# Design review: a nanobody against an Actinoplanes DUF1508 protein

The target is a DUF1508 domain-containing protein from Actinoplanes: MAERIIGAMRTADGYWRVEVVKEGRGQWFRVWHGATVVHDRAGISTVQRILGDTFDTLQPVEIESGAA

The starting nanobody, numbered sequentially along its chain: DVQLVESGGGLVQAGGSLRVSCAASGRTSSIKAMGWFRQAPGKEREFVAAINWSGGSTYYADSVKGRFTISRDSAKNTVYLQMNSLKPEDTAVYYCAASRYSALPLWQFPPFYHYWGQGTQVTVSS

Backbone model:
């Protein structure tokens, strides 16, 4: 089953991008820095650990085109 | 370390009302947000409502706005979902969830939540 991106967020400083990924019946976070996936299939605690102090600055952004 | 127990589900006629409850126990001081999800047979689990534990800010799915109210009793570590004007399409197992974080854009997504209850069945007959 193909994955779908159902949400996207960035930190206010723009350094981190976090996607909400859905595949089959599962959902998880994917954490990006630039074009690099830093962590995939992450739970919220992993996202908080990676983003550190910038976690509370997350704000929604437009999902990339082609996402279902 | 946190347990969530839902209660109050049952059978109700369309147009009726029902209140479900979610009691949290264990290390409840870590909870920053709580929410409700539901899953009907053959459908994906969907977000219903969430509440910020400290500030009481609430968030609702469009399908339930104006009909459902989420609330909390911080003295009892309990969250309520008051469901009014019930429709057959509201029939589902309702799940309580809790998160150790308060991050507004994430409330509607299941992986935001650390803890989940077992669910309570709500059936709305026509």
């Amino acid at each position: 089953m193909a994955e779908r991106i159902i949400g996207a967020m960035r930190t206010a400083d723009g350094y981190w991008r976090v996607e909400v990924v859905k595949e089959g019946r599962g959902q998880w976070f994917r954490v990006w820095h630039g074009a690099t996936v830093v962590h995939d299939r992450a739970g919220i605690s992993t996202v908080q650990r990676i983003l550190g102090d910038t976690f509370d600055t997350l704000q929604p952004v437009e999902i990339e085109s082609g996402a279902a | 370390d946190v347990q969530l127990v839902e209660s109050g589900g049952g059978l109700v006629q369309a147009g009726g009302s029902l209140r479900v409850s979610c009691a949290a126990s264990g290390r409840t001081s870590s909870i920053k947000a709580m929410g409700w999800f539901r899953q009907a047979p053959g459908k994906e689990r969907e977000f219903v409502a969430a509440i910020n534990w400290s500030g009481g800010s609430t968030y609702y799915a469009d399908s339930v706005k104006g009909r459902f109210t989420i609330s909390r009793d911080s003295a009892k570590n309990t969250v309520y979902l008051q469901m009014n004007s019930l429709k057959p399409e509201d029939t589902a197992v309702y799940y309580c969830a809790a998160s150790r974080y308060s991050a507004l854009p994430l409330w509607q997504f299941p992986p935001f939540y650390h803890y989940w209850g077992q669910g309570t069945q709500v059936t709305v007959s026509s």

All structures and rankings here come from computed predictions, not from measurements.

## CDR3 and the target's strands

Trial 1 makes three substitutions in the binder's CDR3 loop: L to R at position 106, P to S at 110 and F to L at 112. The design ranks far worse than the start, which remains the parent, the best design so far. In the parent, L106 lies against target M9, F29 and F55, P110 meets target Q27, and F112 meets target I44. The variant cannot be placed reliably on the target, so its contacts are unknown. Putting a charged arginine into a hydrophobic patch is a plausible cause, but the three changes cannot be separated.

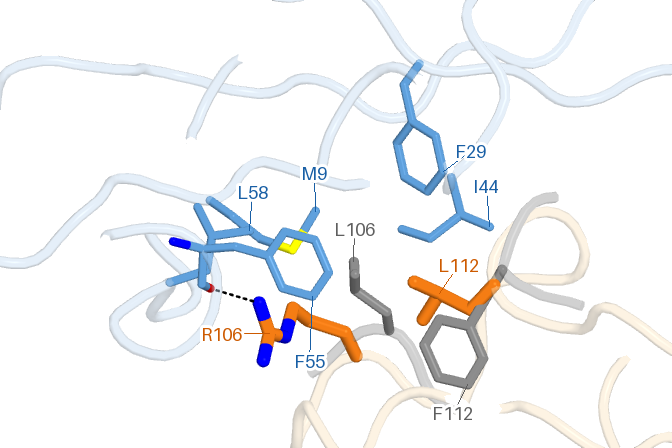
L to R at 106 and F to L at 112, with old side chains in gray, new ones in orange, and target M9, F29, I44, F55 and L58 in blue. The close-ups each come from a single predicted structure, whose polar contacts are dashed; a bond that most other predictions lack is treated as absent in the text.

Trial 2, F to Y at binder position 109, ranks better and becomes the parent. Both rings rest on target I6 and V20, so the contacts do not explain the gain. Tyrosine may suit a partly exposed site, keeping the hydrophobic contact while offering a hydroxyl to water.

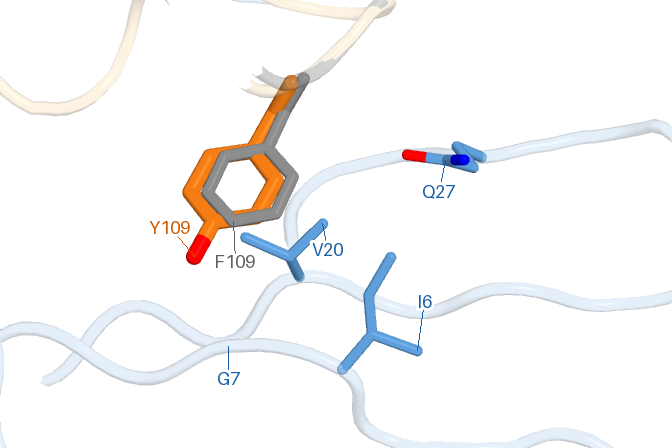
F to Y at 109, beside target I6, G7, V20 and Q27.

## The outlying loops and the target's helices

In trial 3, N to D at position 52 in the binder's CDR2 ranks worse and is dropped. Neither residue makes a consistent contact with the target, and binder P105 even gains one with target M9. The cost may be indirect, perhaps an effect of the new charge on the binder's own loops.

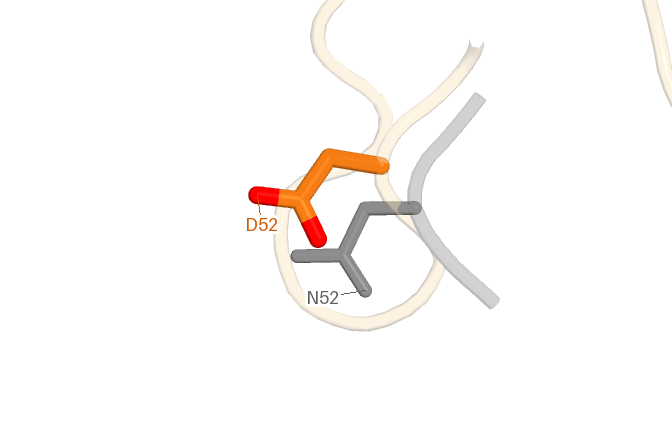
N to D at 52, with no target residue near enough to draw.

Trial 4 substitutes Y to T at position 101 in CDR3, and the result ranks worse than the parent. The tyrosine spans the target's helical residues I44, S45, Q48 and F55. Threonine keeps I44 and F55 but loses S45 and Q48, while binder P105 again picks up target M9. The short side chain probably covers too little of this surface.

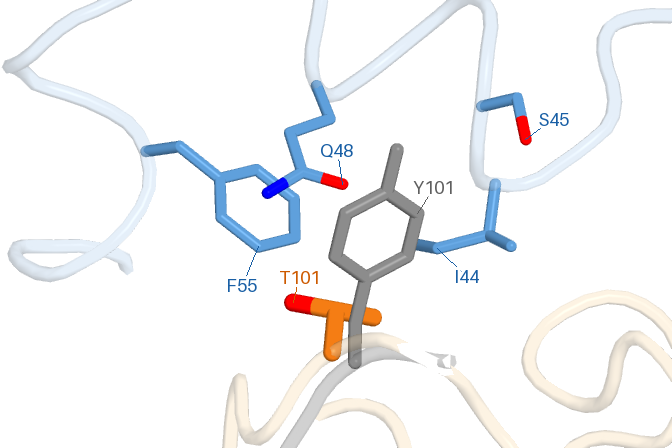
Y to T at 101, facing target I44, S45, Q48 and F55.

With Y to I at binder position 101, trial 5 also ranks worse, so tyrosine stays. Isoleucine retains target I44, Q48 and F55 and gives up only S45. Taken with the threonine result, this suggests that hydrophobicity alone is insufficient, and that a long, flat ring fits the helices better than a compact, branched side chain.

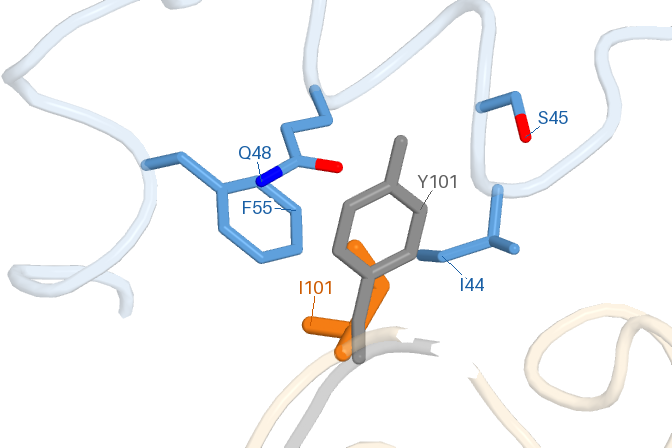
Y to I at 101, facing target I44, S45, Q48 and F55.

Trial 6, S to I at position 30 in the binder's CDR1, ranks about level with the parent and is not kept. Neither side chain engages the target steadily, so the added hydrophobic surface apparently has no partner. The contact between binder P105 and target M9 appears here too, without a benefit.

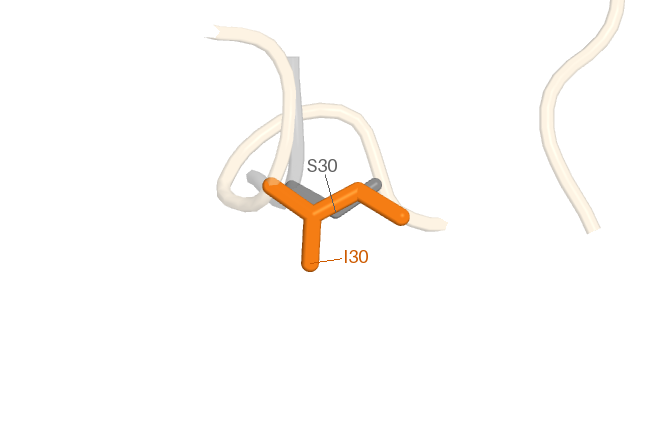
S to I at 30, with no target residue within drawing range.

## The edges at target Q27 and P60

Trial 7 changes P to E at binder position 110. It ranks better, and E110 is carried forward. Like proline, glutamate lies against target Q27, but it also forms a hydrogen bond to that residue through its own backbone. Proline lacks a backbone NH, so replacing it frees a donor and relaxes the loop's geometry. The negative charge may also suit this stretch of the target, which includes K22 and R25.

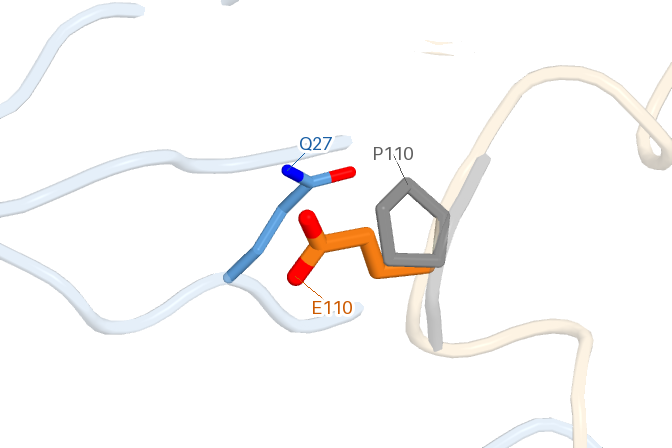
P to E at 110, next to target Q27.

Trial 8 combines P to V at binder position 105, L to F at 106 and E to Y at 110. It ranks far worse, and the parent stands. Where P105 touches target P60, valine also reaches M9, L58 and Q59. F106 adds target I44, F55 and L58 to leucine's M9 and F29. Y110 stays against target Q27, trading glutamate's hydrogen bond for bonds to the target backbone at R25 and Q27.

However, the parent's backbone-to-backbone hydrogen bond between binder P111 and target I44 disappears. The bulkier residues may push the loop out of position, though no single substitution can be blamed. A wider set of contacts need not mean a better fit.

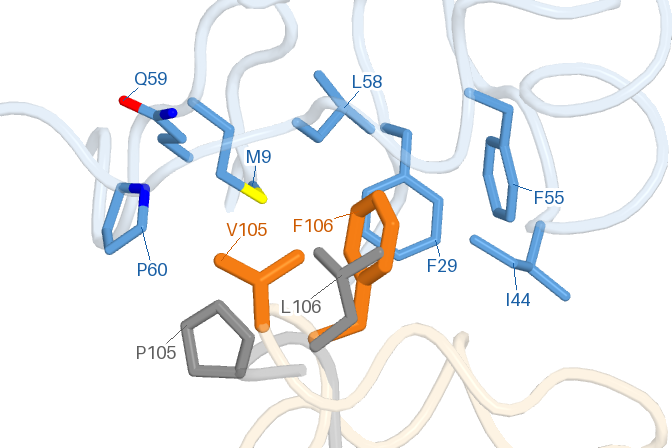
L to F at 106 and P to V at 105, among target M9, F29, I44, F55, L58, Q59 and P60.

In trial 9, E to H at binder position 110 ranks far worse, so glutamate is retained. Histidine keeps both the contact with target Q27 and the backbone hydrogen bond, leaving the drop unexplained by contacts. A free backbone NH is evidently not enough, and glutamate's charge or its slimmer, flexible shape is the likelier advantage.

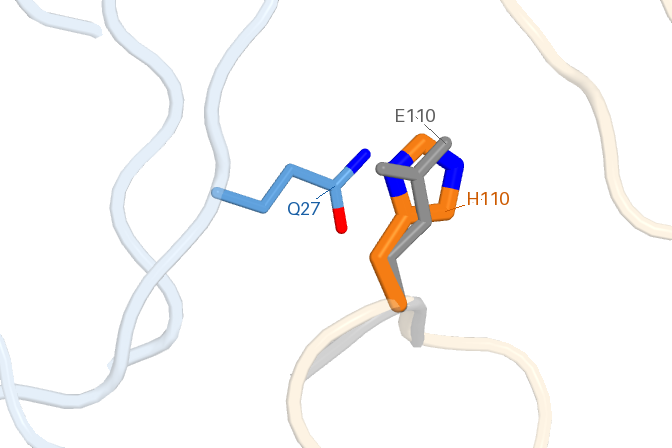
E to H at 110, next to target Q27.

Trial 10 makes the P to V substitution at binder position 105 alone, and the ranking hardly moves. Valine adds target L58 to the existing P60 contact, but the parent keeps proline. This tolerance suggests that the loss in trial 8 comes from the other substitutions or from the combination.

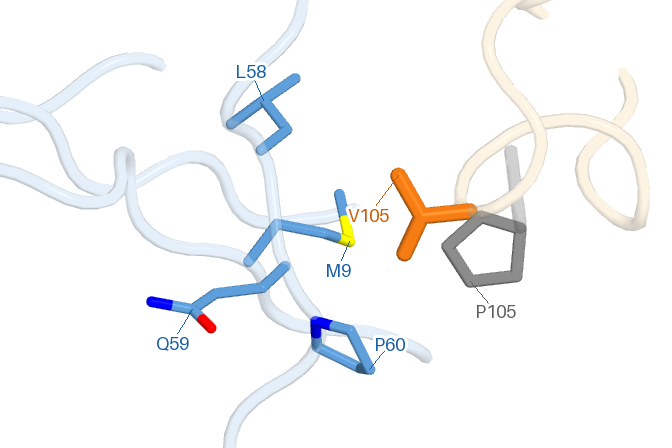
P to V at 105, near target M9, L58, Q59 and P60.

## CDR3 from target I44 to P60

Trial 11, H to D at binder position 114, ranks better and supplies the new parent. Histidine leans on target I44 and hydrogen-bonds to target S45, whereas aspartate only grazes them. The contacts offer no explanation for the gain. Histidine may carry a cost, such as crowding or burial of its polar ring, that outweighs its interactions.

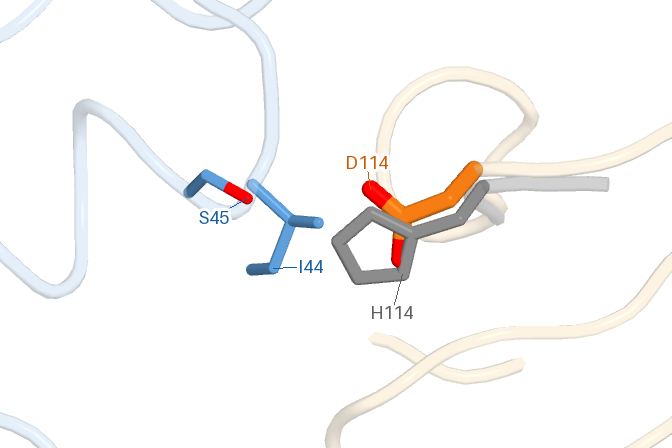
H to D at 114, beside target I44 and S45.

Trial 12 applies P to V at position 105 to this parent. The two rank about equally, and the substitution is not adopted. Valine keeps target L58 and P60 and adds M9, while binder E110 loses its backbone hydrogen bond to target Q27. These changes may offset each other, or both may be minor.

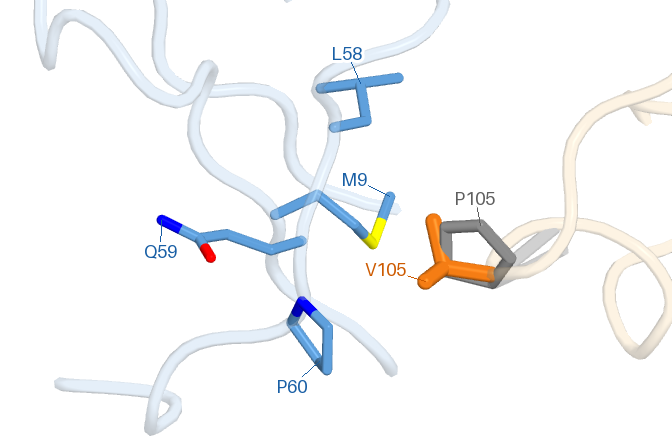
P to V at 105, with target M9, L58, Q59 and P60.

Trial 13 brings together S to H at binder position 99, Y to S at 101 and D to N at 114. The variant ranks far worse and is discarded. H99 makes fuller contact with target I44 than serine does, while N114 brushes I44 and loses the faint contact with S45. S101 hydrogen-bonds to target Q48 but gives up tyrosine's broad coverage of the helices. The backbone bond from binder P111 to target I44 is lost as well. Removing the ring is a likely contributor, given trials 4 and 5, although its share is not isolated.

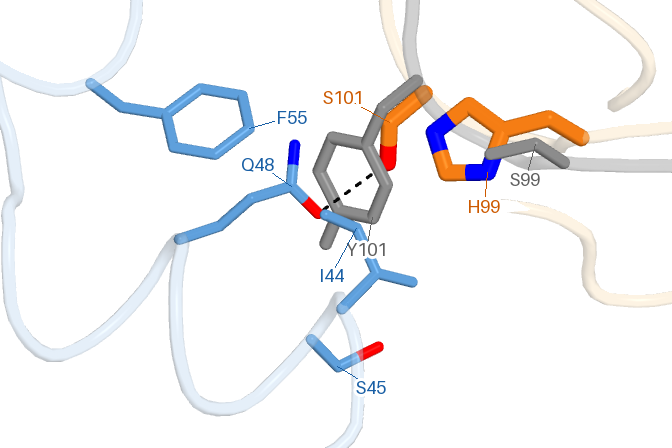
Y to S at 101 and S to H at 99, facing target I44, S45, Q48 and F55.

In trial 14, the binder takes P to E at position 105, P to D at 111 and F to L at 112. This ranks far worse, leaving the parent in place. In the parent, P105 meets target L58 and P60, and F112 meets target I44. P111 nestles against target Q27, W28 and F29 while making its backbone bond to I44. The prediction gives no dependable arrangement for the variant. Placing carboxylates against largely hydrophobic surfaces is probably costly. F to L at 112 also occurs in trial 1, which makes it suspect, but it is not tested alone.

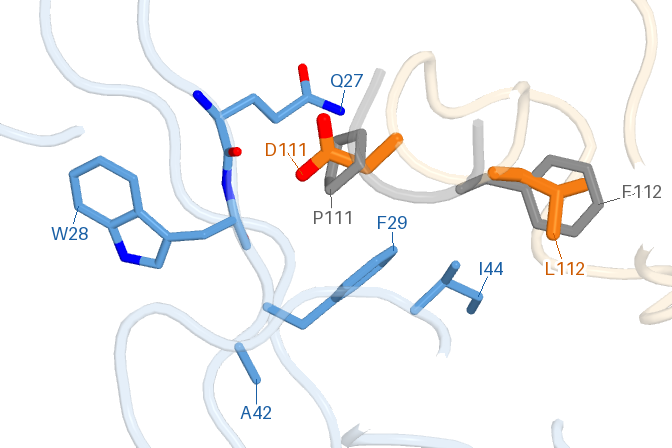
P to D at 111 and F to L at 112, among target Q27, W28, F29, A42 and I44.

Trial 15 changes R to E at binder position 100, A to N at 103 and P to V at 105. The combination ranks better, and all three pass into the parent. R100's hydrogen bond to target S45 goes, and E100 finds no lasting partner. N103 keeps alanine's contact with target F55 and adds a hydrogen bond to its backbone. V105 touches target M9, Q59 and P60, in place of proline's L58 and P60.

Elsewhere, binder L106 gains target L58, binder Y101 loses target F55, and binder E110 loses its backbone bond to target Q27. Since valine alone makes little difference, the gain plausibly involves asparagine's hydrogen bond, the charge reversal at 100, or both.

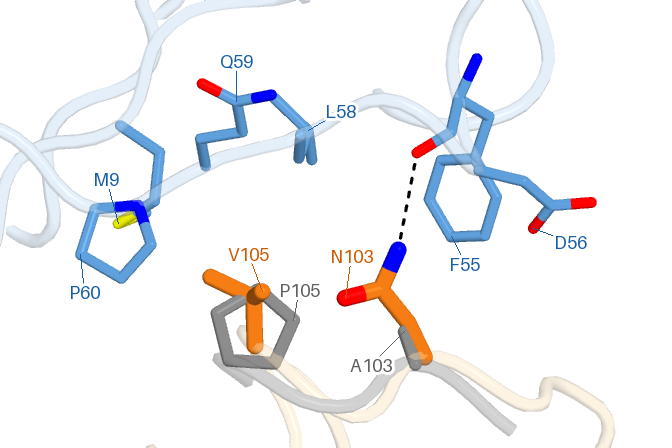
P to V at 105 and A to N at 103, near target M9, F55, D56, L58, Q59 and P60.

Trial 16, D to I at binder position 114, ranks about the same, and aspartate stays. Isoleucine settles against target I44, which aspartate only skims, without a clear benefit. That such different residues do equally well suggests that trial 11 owes more to removing histidine than to adding a charge.

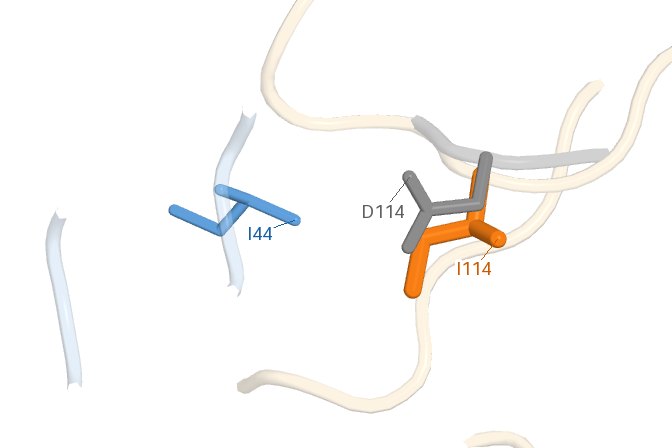
D to I at 114, beside target I44.

## The whole interface

The best design comes from trial 15. It ranks far better than the start and has a confidently predicted interface. It carries R to E at 100, A to N at 103, P to V at 105, F to Y at 109, P to E at 110 and H to D at 114.

Its sequence is: DVQLVESGGGLVQAGGSLRVSCAASGRTSSIKAMGWFRQAPGKEREFVAAINWSGGSTYYADSVKGRFTISRDSAKNTVYLQMNSLKPEDTAVYYCAASEYSNLVLWQYEPFYDYWGQGTQVTVSS

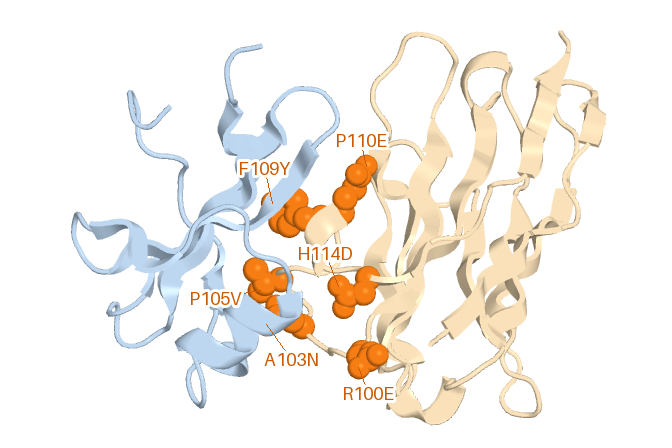
The final complex, with the target in pale blue, the binder in pale orange and side chains that differ from the start as orange spheres.

The predictions favor a CDR3 that covers the target's hydrophobic surface with closely fitting side chains. Tyrosine is preferred at binder position 101, against target I44, S45 and Q48, and at 109, against target I6, G7 and V20. Binder L106 occupies the patch of target M9, F29, F55 and L58. Binder P111 sits on target Q27, W28 and F29 and bonds to the backbone of I44, which binder F112 also contacts. Support for keeping L106, P111 and F112 comes only from their contacts and from combined substitutions.

Around this core, the predictions favor polar and acidic residues: glutamate at binder position 110 and, less certainly, asparagine at 103 and glutamate at 100. The binder's framework E44, never varied, forms modelled salt bridges with target R4 and K22. Binder position 105 accepts proline or valine, and 114 accepts aspartate or isoleucine.

The rankings argue against shrinking binder Y101, placing histidine at 110 or 114, and placing aspartate at 52. They also disfavor combinations that put charge or extra bulk into the hydrophobic core, or that break the backbone bond between binder P111 and target I44.